# Tuning a minibinder against an RPN8/RPN11 protein

The target is the JAMM-motif proteasome lid subunit RPN8/RPN11 from the Bacteroidota/Chlorobiota group.

Target sequence: MKKQIQVSGDILEEMHRHALSDFPNECVGFFYGKSEGDIKTVTEYGPLENSKEGDQRRRFEVNPLDYMKAEKYALSNQLELLGIYHSHPLHPAIPSEHDLKQAVPFFSYIIASVNDTKVDKTTSWQLNEENQFEEELLKSN

Starting binder: MIEEVIVNLGKFKVRTRFDLDDYDENNFIITVYVNGKFKERLKGISPFEAVKRLFVVKKKYRRLQ

The two are predicted to dock like this:
């Protein structure tokens, strides 16, 4: 069975709003919930400031300490840190080489392709056993 | 600076310890214990590699249920 990520409509809308608000810069944030088998269920999100110095329109970076803070937050709230969402201003919702270099095992990567007025497409990905991104089924309610 | 993350993954209690001597250099040390037993220590790694290792270990012990 293909891996699946379920995101409530409210959370997905907030991720999209964040992406549009930060355009033309890439937005970034964490999301949290539960993982059971091949299904992740997102119940919470946490926006971050894009810490990339220089041109944020093409790349995002997350401070390593923010990963640890997010993990501790998740554990303290009986949640799992499930992954990172980010936007691709004026580019397809497909992982780049930069995204691959930043990839953390287990994490899902939600990508929203955006322009100045709307989100064009939203996808989700995670690393397979060969450390390459495989698309997973994104379901919204 | 010393940080610890403790995760219960079914029958495994995974404790990961980070020694954060210099954030801007590749001087991180990560030590992993499972059910109180030493499993591994990595030295001279970047902060991002230490974070990756934390999640690699979690994935391993989640799968070993």
């Amino acid at each position: 069975m293909k891996k699946q990520i379920q995101v409530s409509g409210d959370i997905l809308e907030e991720m999209h709003r964040h992406a549009l608000s930060d355009f033309p810069n890439e937005c970034v944030g964490f999301f949290y919930g539960k993982s059971e088998g091949d299904i992740k269920t997102v119940t919470e999100y946490g926006p971050l400031e894009n810490s990339k110095e220089g041109d944020q329109r093409r790349r995002f970076e997350v401070n390593p300490l923010d990963y640890m803070k997010a993990e501790k937050y998740a554990l303290s709230n009986q949640l799992e840190l499930l992954g990172i969402y980010h936007s691709h201003p004026l580019h397809p919702a497909i992982p780049s080489e930069h995204d691959l270099k930043q990839a953390v095992p287990f994490f899902s990567y939600i990508i929203a392709s955006v322009n100045d007025t709307k989100v064009d497409k939203t996808t989700s990905w995670q690393l397979n056993e060969e450390n390459q991104f495989e698309e997973e089924l994104l379901k919204s309610n | 600076m010393i940080e610890e993350v403790i995760v219960n993954l079914g029958k495994f209690k995974v404790r990961t310890r980070f020694d954060l001597d210099d954030y801007d250099e590749n001087n991180f040390i990560i030590t992993v214990y499972v059910n109180g037993k030493f499993k591994e220590r990595l030295k001279g790694i970047s902060p991002f590699e230490a974070v990756k290792r934390l999640f690699v270990v979690k994935k391993k012990y989640r799968r070993l249920q």

All structures and binding outcomes described here are computed predictions, not laboratory measurements.

## Trial 1

What does E3D/L54K do to the starting binder, our first baseline? Predicted affinity decreases sharply. Beforehand, binder E3 on the first strand lies against target M68 and forms a salt bridge with target K72, while L54 on the binder's helix has no stable contact. The variant cannot be placed reliably, so contacts cannot explain the loss.

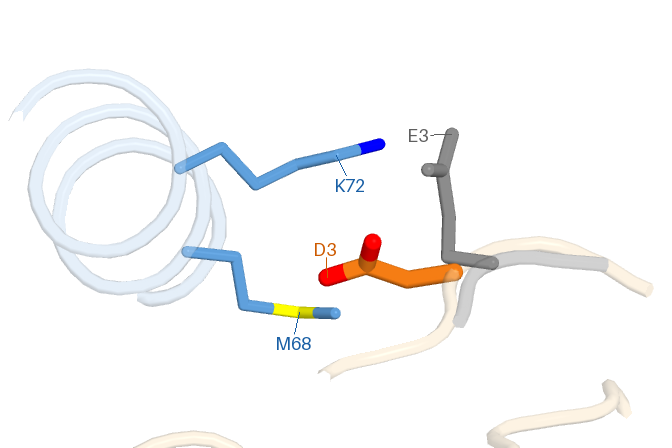
E3D overlaid on the earlier pose near target M68 and K72, with the old side chain gray, the new one orange and target residues blue. In every panel, a dashed line is a polar contact in that particular model; some don't hold up in repeat predictions, and the text doesn't count them.

## Trial 2

How does the helix respond to F48S/F55L? The pair is predicted to be harmful. In the baseline, binder F48 meets target Y67 and Q102, and binder F55 meets target E71, L81, V104 and F107. The new binding arrangement is uncertain, but removing both rings plausibly costs hydrophobic packing.

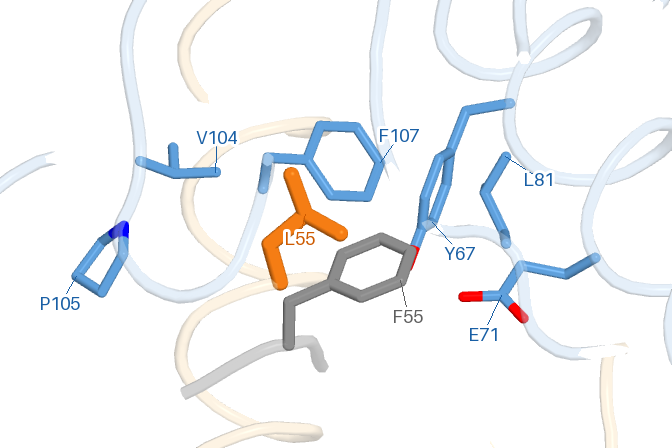
F55L among target Y67, E71, L81, V104, P105 and F107.

## Trial 3

What about L54Y alone? It scores far above the baseline and replaces it. Where leucine had no lasting contact, tyrosine rests on target M68 and E71 and hydrogen-bonds to the latter. A long ring tipped with a hydroxyl seems to suit this partly nonpolar, partly acidic patch, even though binder E3 loses touch with target M68.

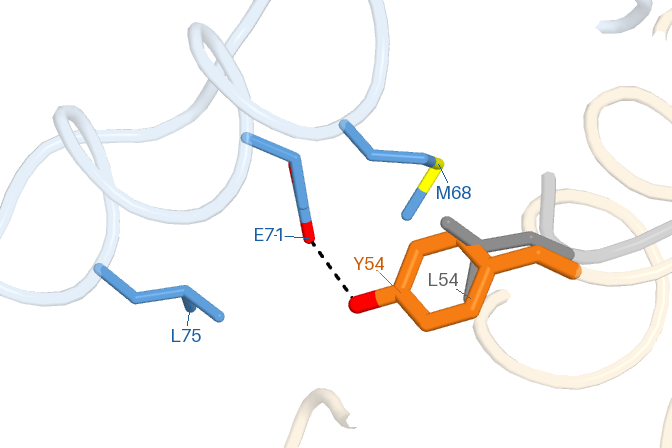
L54Y beside target M68, E71 and L75.

## Trial 4

With Y54 carried forward, how does L9F/R63K fare? It is computed to be unfavorable. Binder position 9, on the first strand, engages the target with neither side chain, and lysine at helix position 63 loses arginine's faint touch on target F106. Such small contact changes leave the result unexplained.

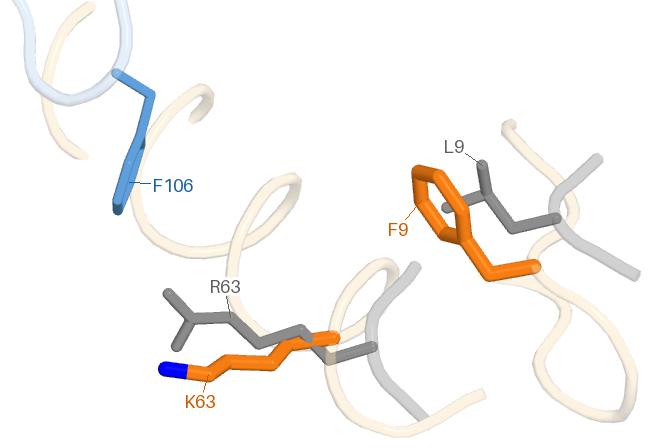
R63K and L9F, shown with target F106.

## Trial 5

Does V7I/K59Q shift the prediction? Predicted affinity stays about level, and the baseline stands. Binder strand position 7 still touches target L75, and helix position 59 still touches target F106, suggesting that the latter contact needs no positive charge.

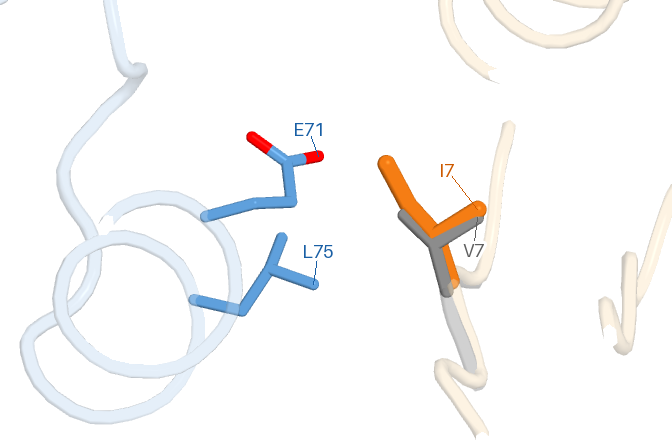
V7I near target E71 and L75.

## Trial 6

What comes of adding two aromatics through E3W/V56Y? The pair is predicted to be harmless, though it is not kept. Binder W3 leans on target K72 without the old salt bridge, Y56 takes over valine's contact with target P105, and binder R62 reaches target F106. The salt bridge appears replaceable, at least in this combination.

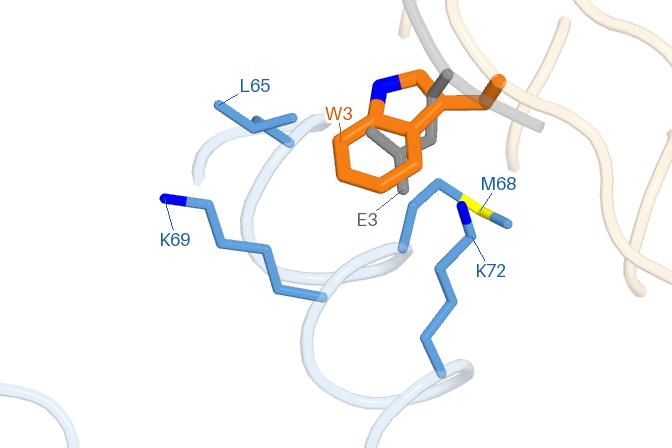
E3W near target L65, M68, K69 and K72.

## Trial 7

And if V56E puts a charge on the helix? It scores about even with the baseline, which stays. Glutamate touches target P105 as valine did, and binder R62 again picks up target F106. This position seems undemanding about side-chain chemistry.

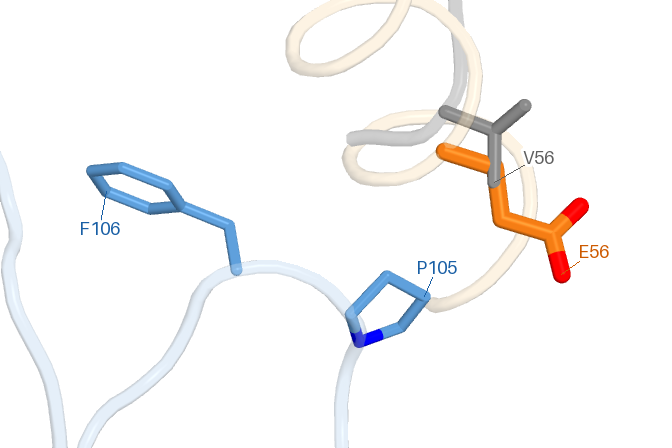
V56E beside target P105 and F106.

## Trial 8

Where does the helix pair F55A/R62F land? It scores far below the baseline. Alanine only grazes the target where binder F55 nestled against target E71, L81, V104 and F107. Binder F62 gives up arginine's salt bridge with target E80, and binder F48 loses target Y67 and V104 as other contacts shift. An underfilled hydrophobic patch is a likely cause, but either mutation could contribute.

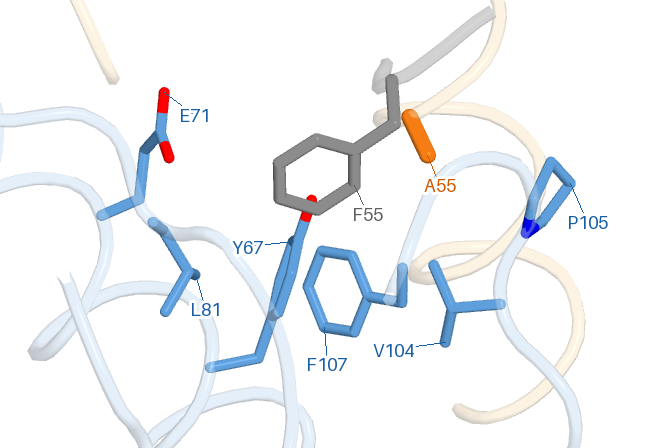
F55A among target Y67, E71, L81, V104, P105 and F107.

## Trial 9

What follows from two helix tyrosines, F48Y/V56Y? Predicted affinity decreases. Binder Y48 keeps target Y67 and Q102 but loses V104, and binder Y56 only brushes target P105, although binder K52 gains a hydrogen bond to the target K101 backbone. Since V56Y was tolerated in trial 6, suspicion falls on the hydroxyl at 48, without proof.

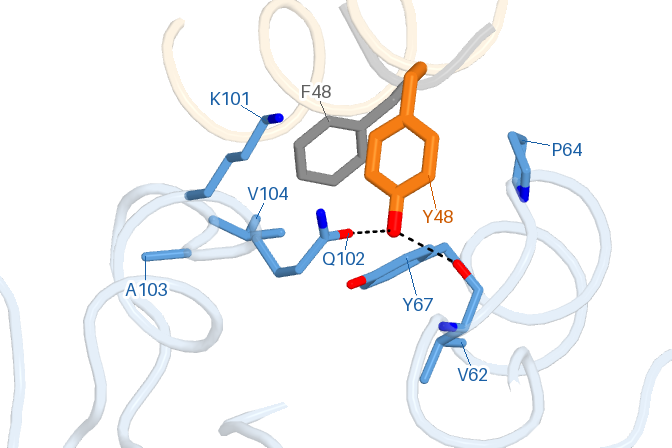
F48Y near target P64, Y67, K101, Q102 and V104.

## Trial 10

How does the first strand take V5H/V7M? The pair is predicted to be very harmful. Binder V5 touched only target K72, whereas histidine also reaches target M68 and E71. Methionine retains target L75, and binder E3 stops resting on target K72. A polar ring may fit poorly here despite touching more residues, though methionine could share the blame.

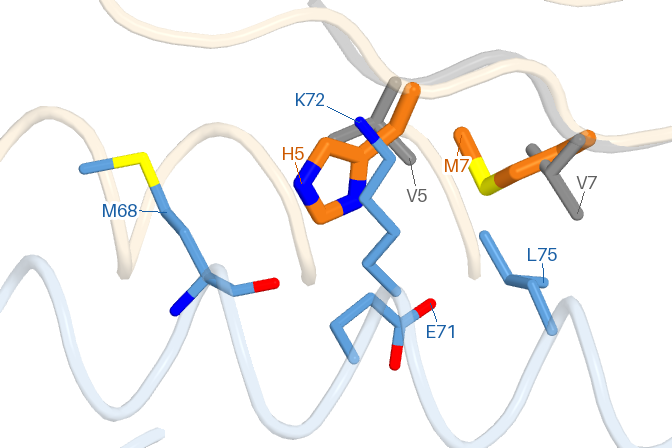
V5H and V7M facing target M68, E71, K72 and L75.

## Trial 11

What does a single added hydroxyl, F55Y, do? It is computed to be unfavorable. Tyrosine hydrogen-bonds to target E71 and reaches M68 but leaves L81, while binder K52 and K59 let go of target P105 and F106, respectively. The new bond apparently cannot repay the disturbed nonpolar packing.

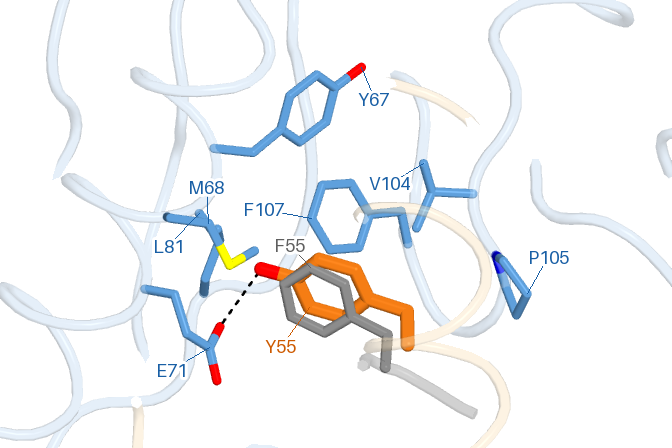
F55Y among target M68, E71, L81, V104 and F107.

## Trial 12

How does V51Y/R62K, also on the helix, compare? Predicted affinity decreases steeply. Binder V51 sat against target P64, Y67 and M68, and tyrosine trades Y67 for L65. Binder V5 also loses target K72. Lysine preserves the salt bridge with target E80 and adds a hydrogen bond to target S35, so bulk at 51 is the likelier problem.

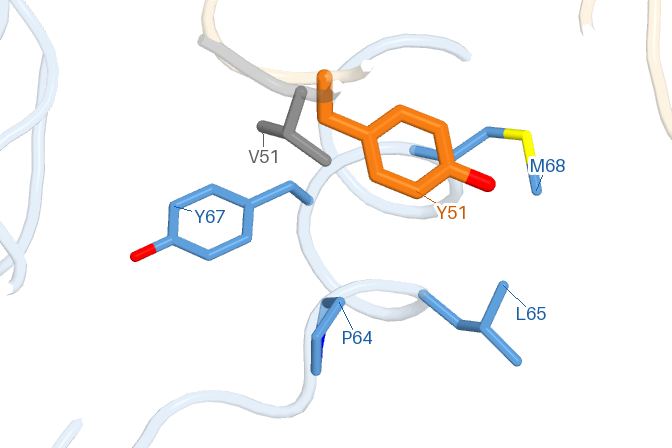
V51Y against target P64, L65, Y67 and M68.

## Trial 13

What happens with V51I/K59R? These mutations are predicted to be harmless, and the baseline is unchanged. Isoleucine keeps valine's contacts with target P64, Y67 and M68, and arginine keeps lysine's with target F106. Binder position 51 seems to have room for one more carbon.

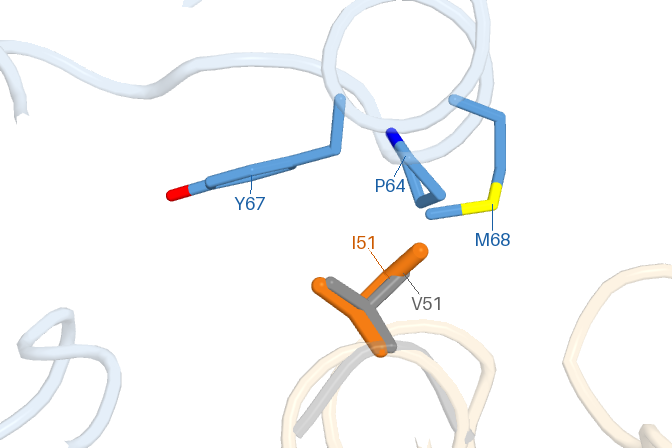
V51I against target P64, Y67 and M68.

## Trial 14

What is the effect of V5I/K59E? Predicted affinity increases, and both mutations join the baseline. Binder I5 extends from target K72 to M68 and E71, while binder E59 stays on target F106. Target M68 also gains binder E3 and F28, though it loses binder Y54. Fuller hydrophobic packing by the strands may explain the gain, but neither mutation is tested alone.

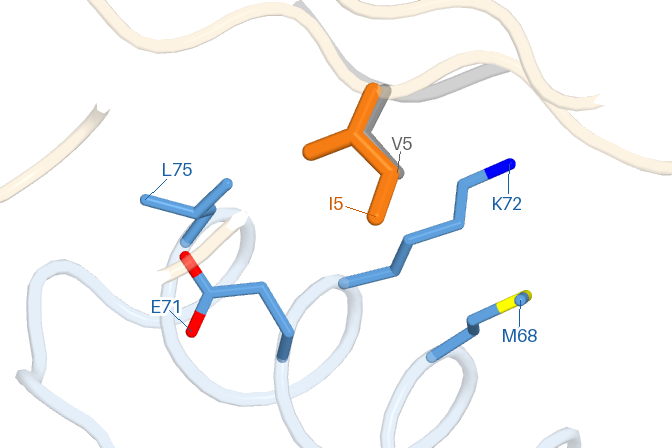
V5I facing target M68, E71, K72 and L75.

## Trial 15

How does P47R, early in the helix, affect this baseline? It is predicted to be harmful. Arginine keeps proline's contact with target P64 and adds L65, but binder F28 parts from target M68. Rigid proline may help set the helix in a way that flexible arginine cannot.

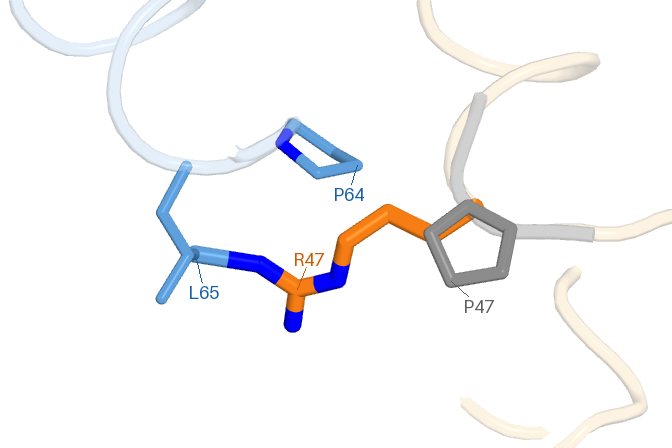
P47R beside target P64 and L65.

## Trial 16

What about the helix pair V51W/E59I? It is computed to be strongly unfavorable. Tryptophan keeps target Y67 but swaps P64 for M68, and isoleucine adds target P105 to F106. Binder I5 loses target M68 and E71, and binder F28 also loses M68. As in trial 12, a large ring at 51 may crowd the interface.

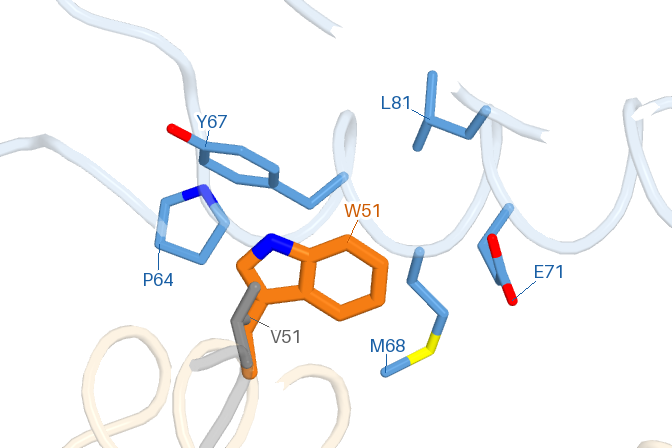
V51W among target P64, Y67, M68, E71 and L81.

## Trial 17

Does V14I/K37E, on the binder's second and fourth strands, matter? Predicted affinity is essentially unchanged, and neither mutation is retained. These positions make no consistent target contact before or after, which probably accounts for their tolerance.

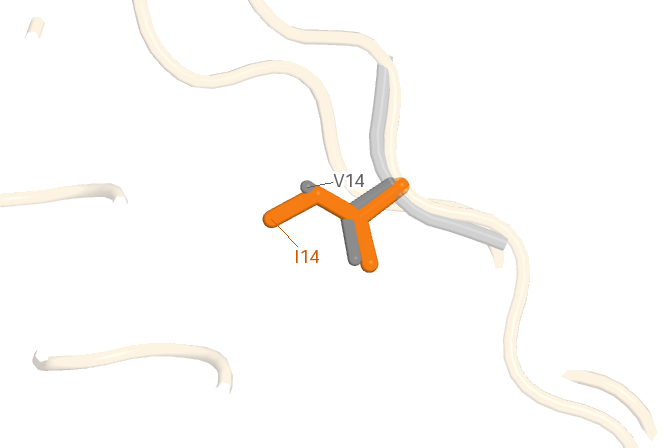
V14I, with no target residue near enough to draw.

## Trial 18

How does the helix fare with K52Y/Y54R? It scores far below the baseline. Binder Y52 adds target V104 to lysine's contact with target P105. Binder R54 forms a salt bridge with target E71, replacing tyrosine's packing and hydrogen bond. Despite some new contacts elsewhere, binder F28, F48 and F55 lose target M68, Y67 and E71, respectively. Together with trial 1, this suggests that positive charge suits position 54 poorly, though both trials carry a second mutation.

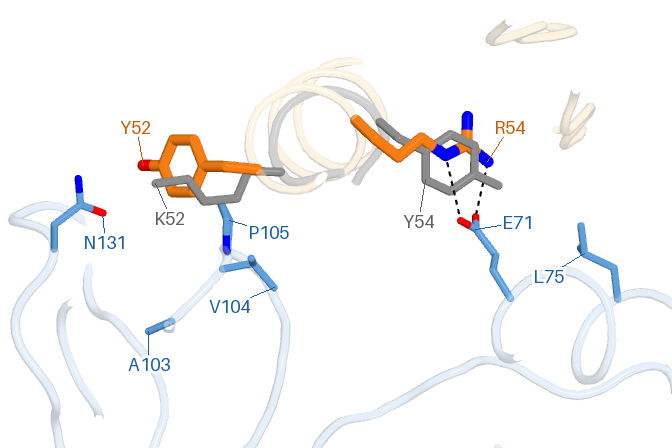
K52Y and Y54R near target E71, L75, V104 and P105.

## What this target wants

The best design carries V5I/L54Y/K59E and scores far above the start, with a confidently predicted interface.

Final binder: MIEEIIVNLGKFKVRTRFDLDDYDENNFIITVYVNGKFKERLKGISPFEAVKRYFVVKEKYRRLQ

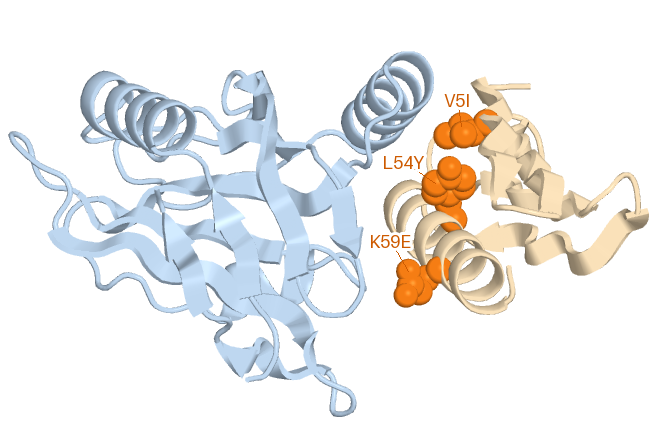
The final complex, with the target pale blue, the binder pale orange and the V5I/L54Y/K59E side chains as orange spheres.

The predictions favor three aromatics on the binder's helix. Tyrosine at 54, the only gain traced to a single mutation, packs against and hydrogen-bonds to target E71. Phenylalanine is preferred at 48, against target Y67, Q102 and V104, and at 55, against target E71, L81, V104 and F107.

Around them, the predictions favor compact nonpolar side chains: proline at binder position 47 and valine or isoleucine at 51, both near target P64. On the binder's first strand, they favor isoleucine at 5 (tested only with K59E) over target M68, and valine or isoleucine at 7 against target L75. Binder positions 3, 56 and 59 appear more permissive.

The computed losses, many from paired mutations, argue against large rings at binder position 51, smaller or hydroxyl-bearing residues at 48 and 55, positive charge at 47 or 54, and the V5H/V7M combination. On this target, an added contact or hydrogen bond often fails to raise predicted affinity when it disturbs the surrounding packing.